Shaping a nanobody against a peptidase A2 domain-containing protein

The binder covers a patch of strands and neighbouring loops on a peptidase A2 domain-containing protein from a Vulcanimicrobiota bacterium. The strands display nonpolar side chains, with charged and polar groups around them. All structures and binding effects described here are computed, and none is measured.

Target sequence: MKGYGWPIAPLLAALVKSTASAATLDPATMADGTYTVKVEQVIDARHLKVLLLDSGAEATLAAGRPTVNFSTVRPDDQLKLSTIKGQVVVYVDLTAH

Starting nanobody: QVQLQESGGGSVQAGGSLRLSCVASGSILSIYVTDWYRQAPGKQRELVAGIDIGGIIVYGDFVKGRFTISRDNAKNTVYLQMDSLKPEDTAVYYCAAVQLDENHDFYLYWGHGTQVTVSS

A model of the two together, with the target as the first chain:
Amino acid sequence: MKGYGWPIAPLLAALVKSTASAATLDPATMADGTYTVKVEQVIDARHLKVLLLDSGAEATLAAGRPTVNFSTVRPDDQLKLSTIKGQVVVYVDLTAH
Amino acid sequence: QVQLQESGGGSVQAGGSLRLSCVASGSILSIYVTDWYRQAPGKQRELVAGIDIGGIIVYGDFVKGRFTISRDNAKNTVYLQMDSLKPEDTAVYYCAAVQLDENHDFYLYWGHGTQVTVSS
Repeated sequence: MKGYGWPIAPLLAALVKSTASAATLDPATMADGTYTVKVEQVIDARHLKVLLLDSGAEATLAAGRPTVNFSTVRPDDQLKLSTIKGQVVVYVDLTAH
Repeated sequence: QVQLQESGGGSVQAGGSLRLSCVASGSILSIYVTDWYRQAPGKQRELVAGIDIGGIIVYGDFVKGRFTISRDNAKNTVYLQMDSLKPEDTAVYYCAAVQLDENHDFYLYWGHGTQVTVSS
């Protein structure tokens, strides 16, 4: 589902909140690469729910390496991370705690 | 900015061995992860082995001790020693690397792949 605004205002309220839910992305369909995300929820040390800032989609991402551990990550942090086959192989937390 | 070149593929009989090399060149700063993936026709690409900047190694479940990944930092090279090869190991093997650049951005690079063919 993509709730992009058309040129006409009725599909998006002006300045207004969009009530459309963010699309949920299956991580297996993510292109391999680097993403900037906002953490919505730290599910556990190996799993994050995130908002992909480039697309507005949400995804639940799993750690793809023993060295990837999310226990120091907090909700609302911004991370830069790389994925291969939808799994996180490296990240940096851009938000100071 | 980084080029990955695989070599060492070829044809062998079942039970044989091959050693793959992945040489990184170009603007190399910090390579955080280097992996070998493989893809056989009609199958999904799968992780064979990976090594991170701290030397921590992972293997795909199918490897079962038959393959060994190693790294020579002086040569910017990662090796995959493949022993006890089986026909089901026939695939194109790809090197992938994640590098952190001077602006602290991660970049993912792929090699072009090298064919491994194992005859029964």

Positions are counted straight along each chain, without antibody numbering. Every swap is in the binder, and each trial is made on the current lead, the best design so far.

What does F106H do? F106, in CDR3, lies against the target's T34, K80, L81, V90, Y91 and V92 and hydrogen-bonds to T34 through its backbone. Predicted affinity is about unchanged, and the starting design stays. Histidine keeps most of these contacts, losing V92 but hydrogen-bonding to target S82, so its flat ring seems an adequate substitute.

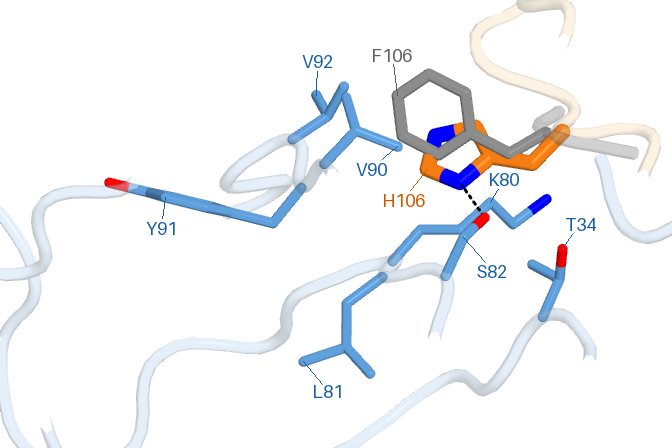
F106H near T34, S82 and V90, with the old side chain gray, the new one orange and target residues blue. Each close-up shows one of several predicted models, with close polar atoms joined by dashes; only those that persist from model to model count as bonds in the text.

How does Y32V+D35G fare? In CDR1, Y32 rests on target V90 and D35 forms a salt bridge with target R65. Predicted binding is far weaker, and the model finds no reliable placement for the binder. Shrinking the ring and removing the charge could each be responsible.

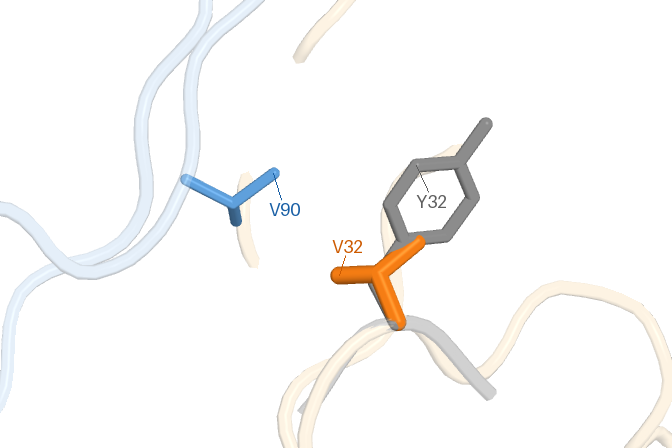
Y32V beside target V90, with the variant overlaid on the earlier pose.

What about V33F, at a CDR1 position that only grazes target R65 and V89? Predicted affinity holds level, so the swap is not kept. The ring settles against R65, V89 and V90, which suggests there is room here but little to gain by filling it.

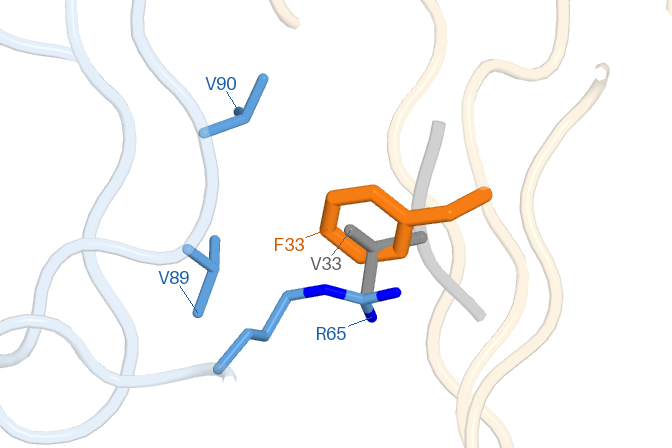
V33F with target R65, V89 and V90.

What follows from V98I+H104Y in CDR3? V98 sits against target S82, while H104 hardly reaches target K80. Predicted binding is much the same, and neither swap is adopted. I98 meets the target's V89 and V90, and Y104 its V92 and L94, but the added nonpolar contact brings no net benefit.

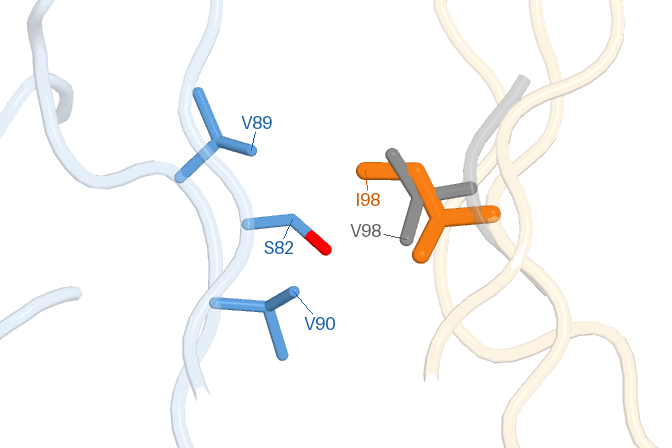
V98I with target S82, V89 and V90.

Where does V33Q+V58L lead? V33 skims target R65 and V89, and V58, in CDR2, leans on target P66. Predicted affinity falls. With no dependable pose, there are no contacts to show which swap is at fault.

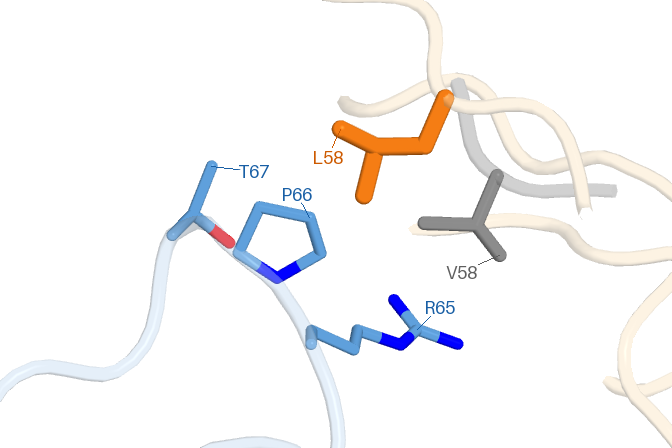
V58L with target R65, P66 and T67.

And V58D+L108I? V58 touches target P66, while L108, in CDR3, covers the target's D32, G33 and I84. Predicted binding is stronger, and this becomes the current lead. D58 lies along the target's R65, P66 and T67, forming a salt bridge with R65 and hydrogen bonds to the side chain and backbone of T67. Binder L47 also reaches R65, while I108 retains only G33. An acid suits this positive, polar loop, though the trial cannot separate the two swaps.

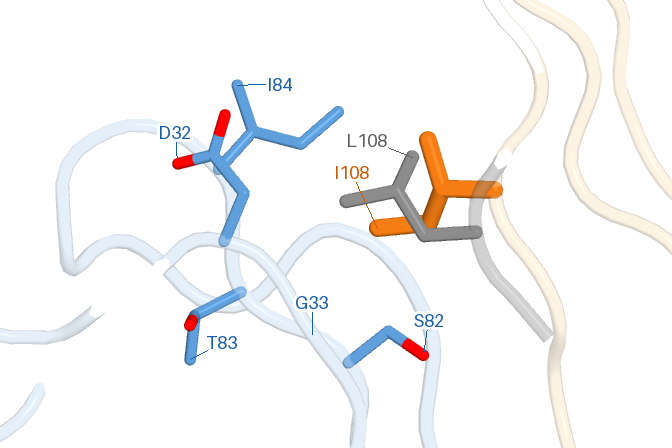
L108I with target D32, G33 and I84.

What happens with F106T, which replaces the ring lying between target T34 and V92? Predicted affinity falls. Threonine hydrogen-bonds to the target's T34 and S82 but packs only against V90, and binder D58 loses its salt bridge. Threonine is probably too small for a site that accepts histidine.

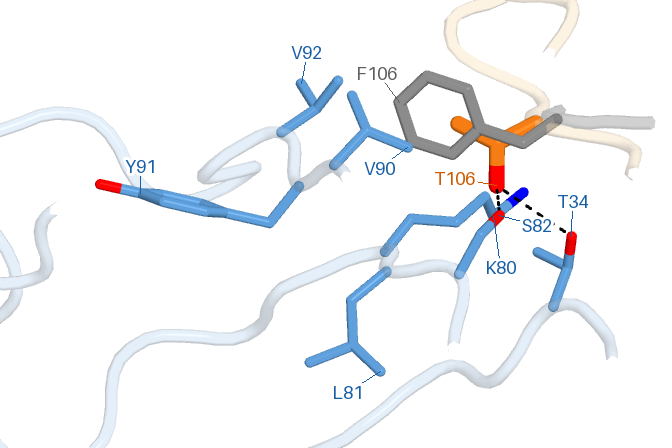
F106T with target T34, S82 and V90.

How about Y59W+D105Y? Y59, in CDR2, brushes target P66, and D105, in CDR3, pairs with the charge of target K80. The pair gives weaker predicted binding. W59 remains peripheral, and Y105 rests on target T34. Losing the polar link to K80 is a plausible cause, though the tryptophan may contribute.

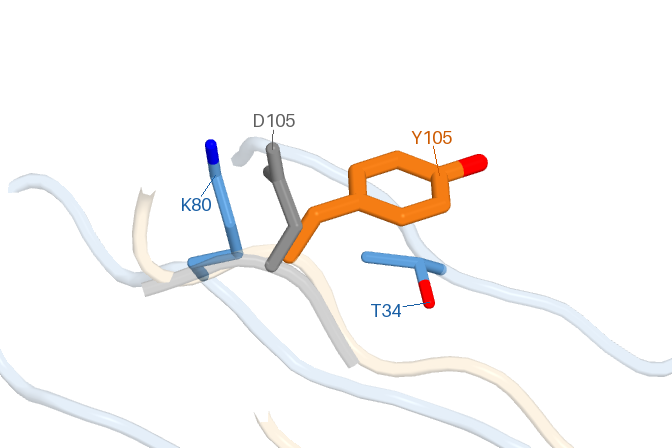
D105Y with target T34 and K80.

What does G50Y do at a CDR2 position in faint contact with target R65? Predicted affinity drops, and no trustworthy pose emerges. A large ring where there was no side chain may crowd the arginine or the binder's own residues.

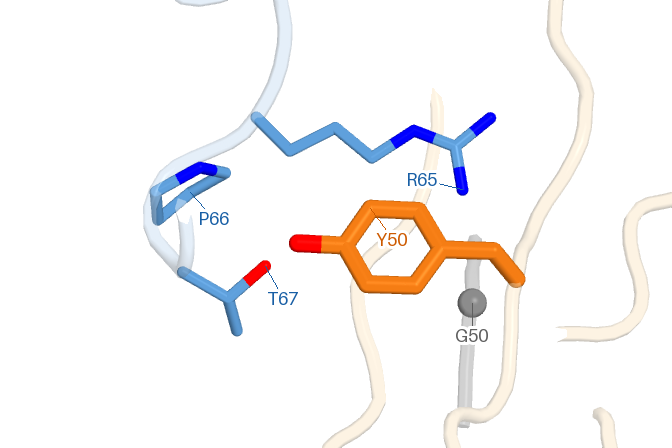
G50Y with target R65, P66 and T67.

What comes of D58E, which lengthens the acid bonded to target R65 and T67? Predicted binding is weaker. Glutamate still touches R65 and P66 but loses the salt bridge and the hydrogen bonds to T67, even as binder Y37 gains a hydrogen bond to R65. Since the charge is the same, aspartate's shorter reach appears to matter.

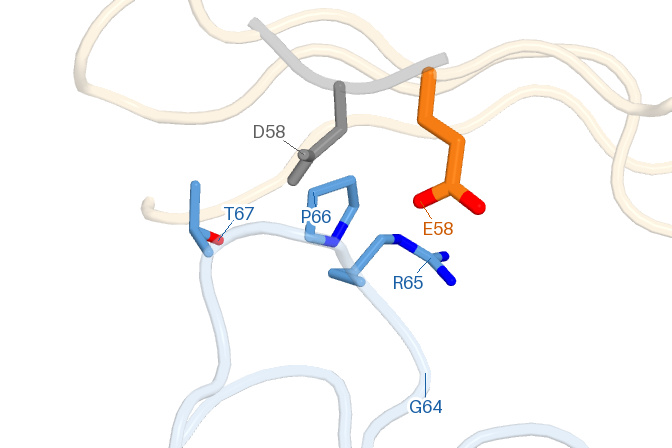
D58E with target R65, P66 and T67.

What about I108E, at the residue resting on target G33? Predicted affinity falls sharply, leaving the binder's placement uncertain. The new acid may be repelled by nearby target D32, or may be costly to bury where leucine and isoleucine both fit.

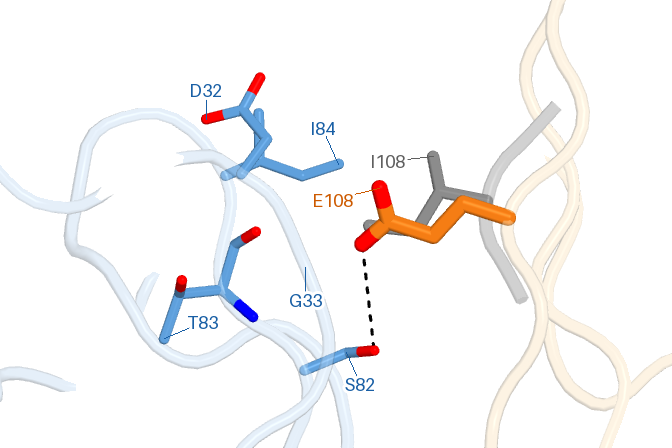
I108E with target D32, G33 and I84.

How does D58T+F106W turn out? D58 holds target R65 and T67, and F106 spans the strands around target V90. Predicted binding weakens. T58 barely reaches the loop, while W106 keeps broad contact and hydrogen-bonds to the backbone of target K80. The lost bonds at position 58 are a likely cost, but tryptophan's own effect is unresolved.

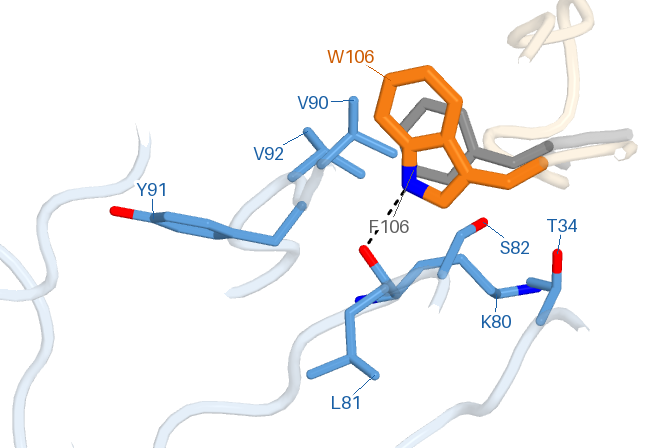
F106W with target T34, K80 and V90.

What is the effect of D52I+N103D? D52, in CDR2, has no consistent target contact, and N103, in CDR3, just grazes target K80. Predicted affinity rises, making this the current lead. I52 lightly touches target R65 and T67, and D103 still only grazes K80, so the contacts explain little. An extra negative charge near the lysine might help, but neither swap is tested alone.

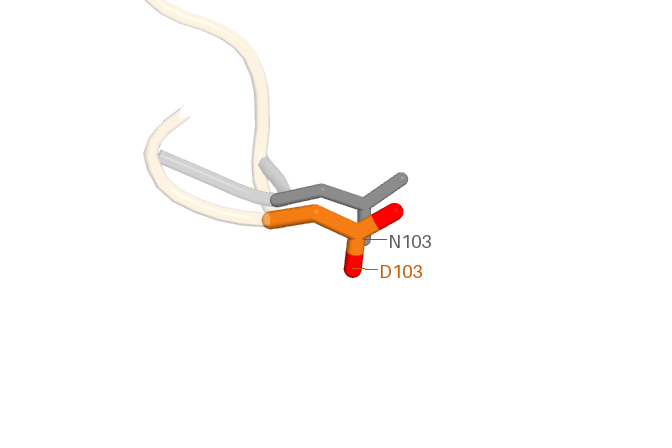
N103D, with no target residue near enough to be drawn.

And D58E+V98G? D58 is bonded to target R65 and T67, whereas V98 now only skims target S82 and V90. Predicted binding is much weaker, with no credible pose. Glutamate was already unfavorable alone, and glycine may add to the cost by loosening CDR3.

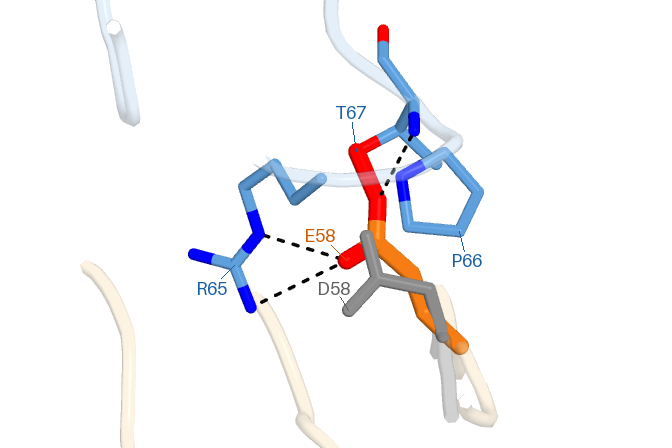
D58E with target R65, P66 and T67.

What does D105T+F106L bring? D105 has its salt bridge to target K80, and F106 its broad footing on the strands. Predicted affinity scarcely moves, and the current lead stands. T105 hydrogen-bonds to K80, while L106 keeps the target's T34, L81 and V90. In this combination, at least, neither the salt bridge nor an aromatic ring seems essential.

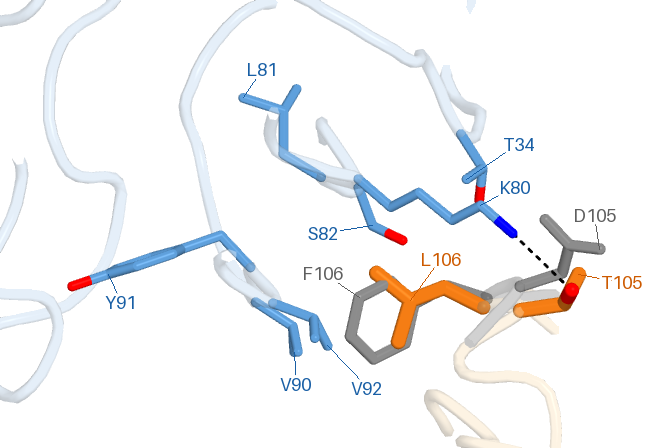
F106L and D105T with target T34, K80, L81 and V90.

What about F106Y, which adds a hydroxyl to the ring beside target Y91 and V92? Predicted affinity falls steeply. Tyrosine keeps most of the packing and even hydrogen-bonds to the backbone of Y91 and V92, so the contacts do not account for the loss. Perhaps a hydroxyl at the ring's tip fits only with strain.

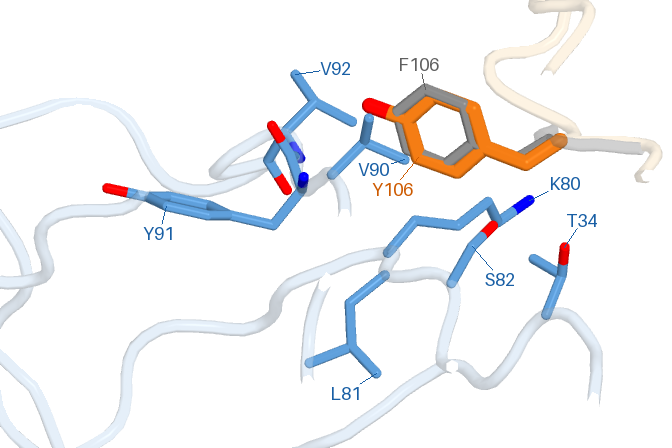
F106Y with target V90, Y91 and V92.

How does Y32T+D58R fare? Y32 lies on target V90, and D58 engages target R65 and T67. Predicted binding is far weaker, and the model cannot place the binder with confidence. An arginine facing R65 would be expected to repel it, though losing the ring at position 32 may also count.

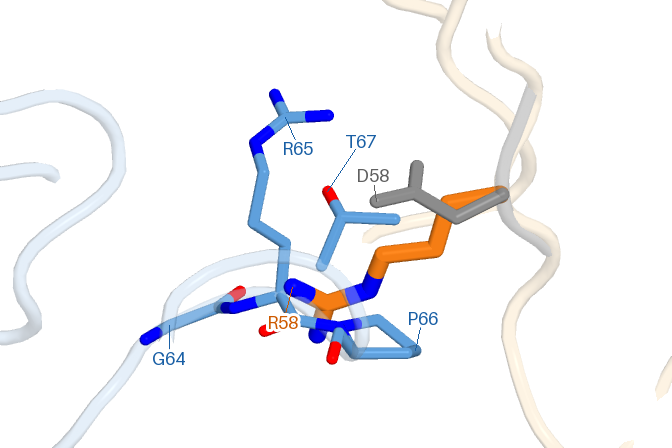
D58R with target R65, P66 and T67, the variant superimposed on the earlier pose.

What does V98I do alone, where valine hardly touches target S82 and V90? Predicted affinity rises, and the swap joins the current lead. Isoleucine reaches the target's V89 and V90, probably closing a nonpolar gap. The same contacts brought no gain alongside H104Y in an earlier design, so the benefit seems to depend on context.

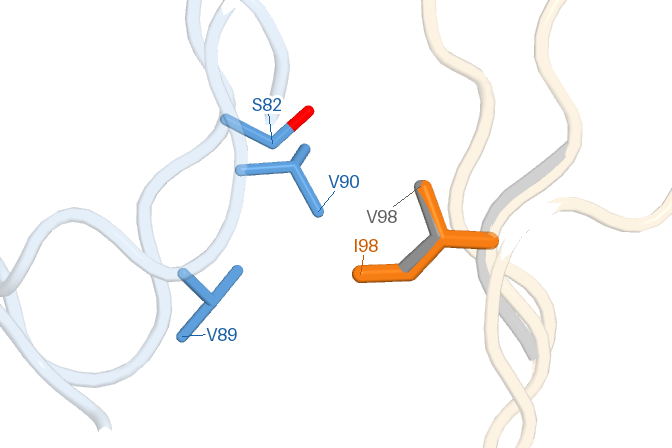
V98I with target S82, V89 and V90.

This last design is the best overall, carrying D52I+V58D+V98I+N103D+L108I. Its predicted binding is far stronger than that of the starting nanobody, although the modelled interface is only moderately certain.

Final nanobody: QVQLQESGGGSVQAGGSLRLSCVASGSILSIYVTDWYRQAPGKQRELVAGIIIGGIIDYGDFVKGRFTISRDNAKNTVYLQMDSLKPEDTAVYYCAAIQLDEDHDFYIYWGHGTQVTVSS

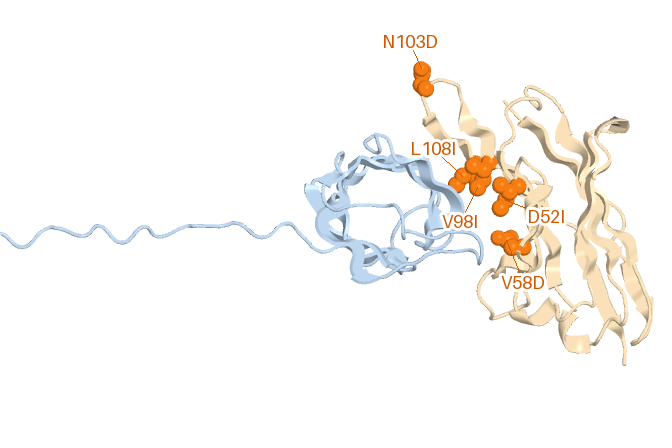
The final complex, with the target pale blue, the binder pale orange and side chains that differ from the start as orange spheres.

So what does this target want from a binder? On its strands, the predictions favor nonpolar cover: I98 and Y32 against the target's V89 and V90 patch, and framework Y37 and W110 against target I84. Binder position 106 needs a reasonably large side chain. Phenylalanine serves, histidine is tolerated, and so is leucine when paired with T105. Position 108 suits isoleucine or leucine.

Around the strands, the predictions favor well-placed charges. Aspartate at binder position 58 fits target R65 and T67, with binder D35 also pairing with R65. Target K80 takes an acid or a hydrogen-bonding partner at 105, and target D32 pairs with framework R45. I52 and D103 are supported only as a pair.

The predictions argue against glutamate at binder positions 58 and 108, tyrosine at 50 and 106, and threonine at 106. Shrinking Y32, putting glycine at 35 or 98, and placing arginine at 58 also look risky, though each appears only alongside another swap.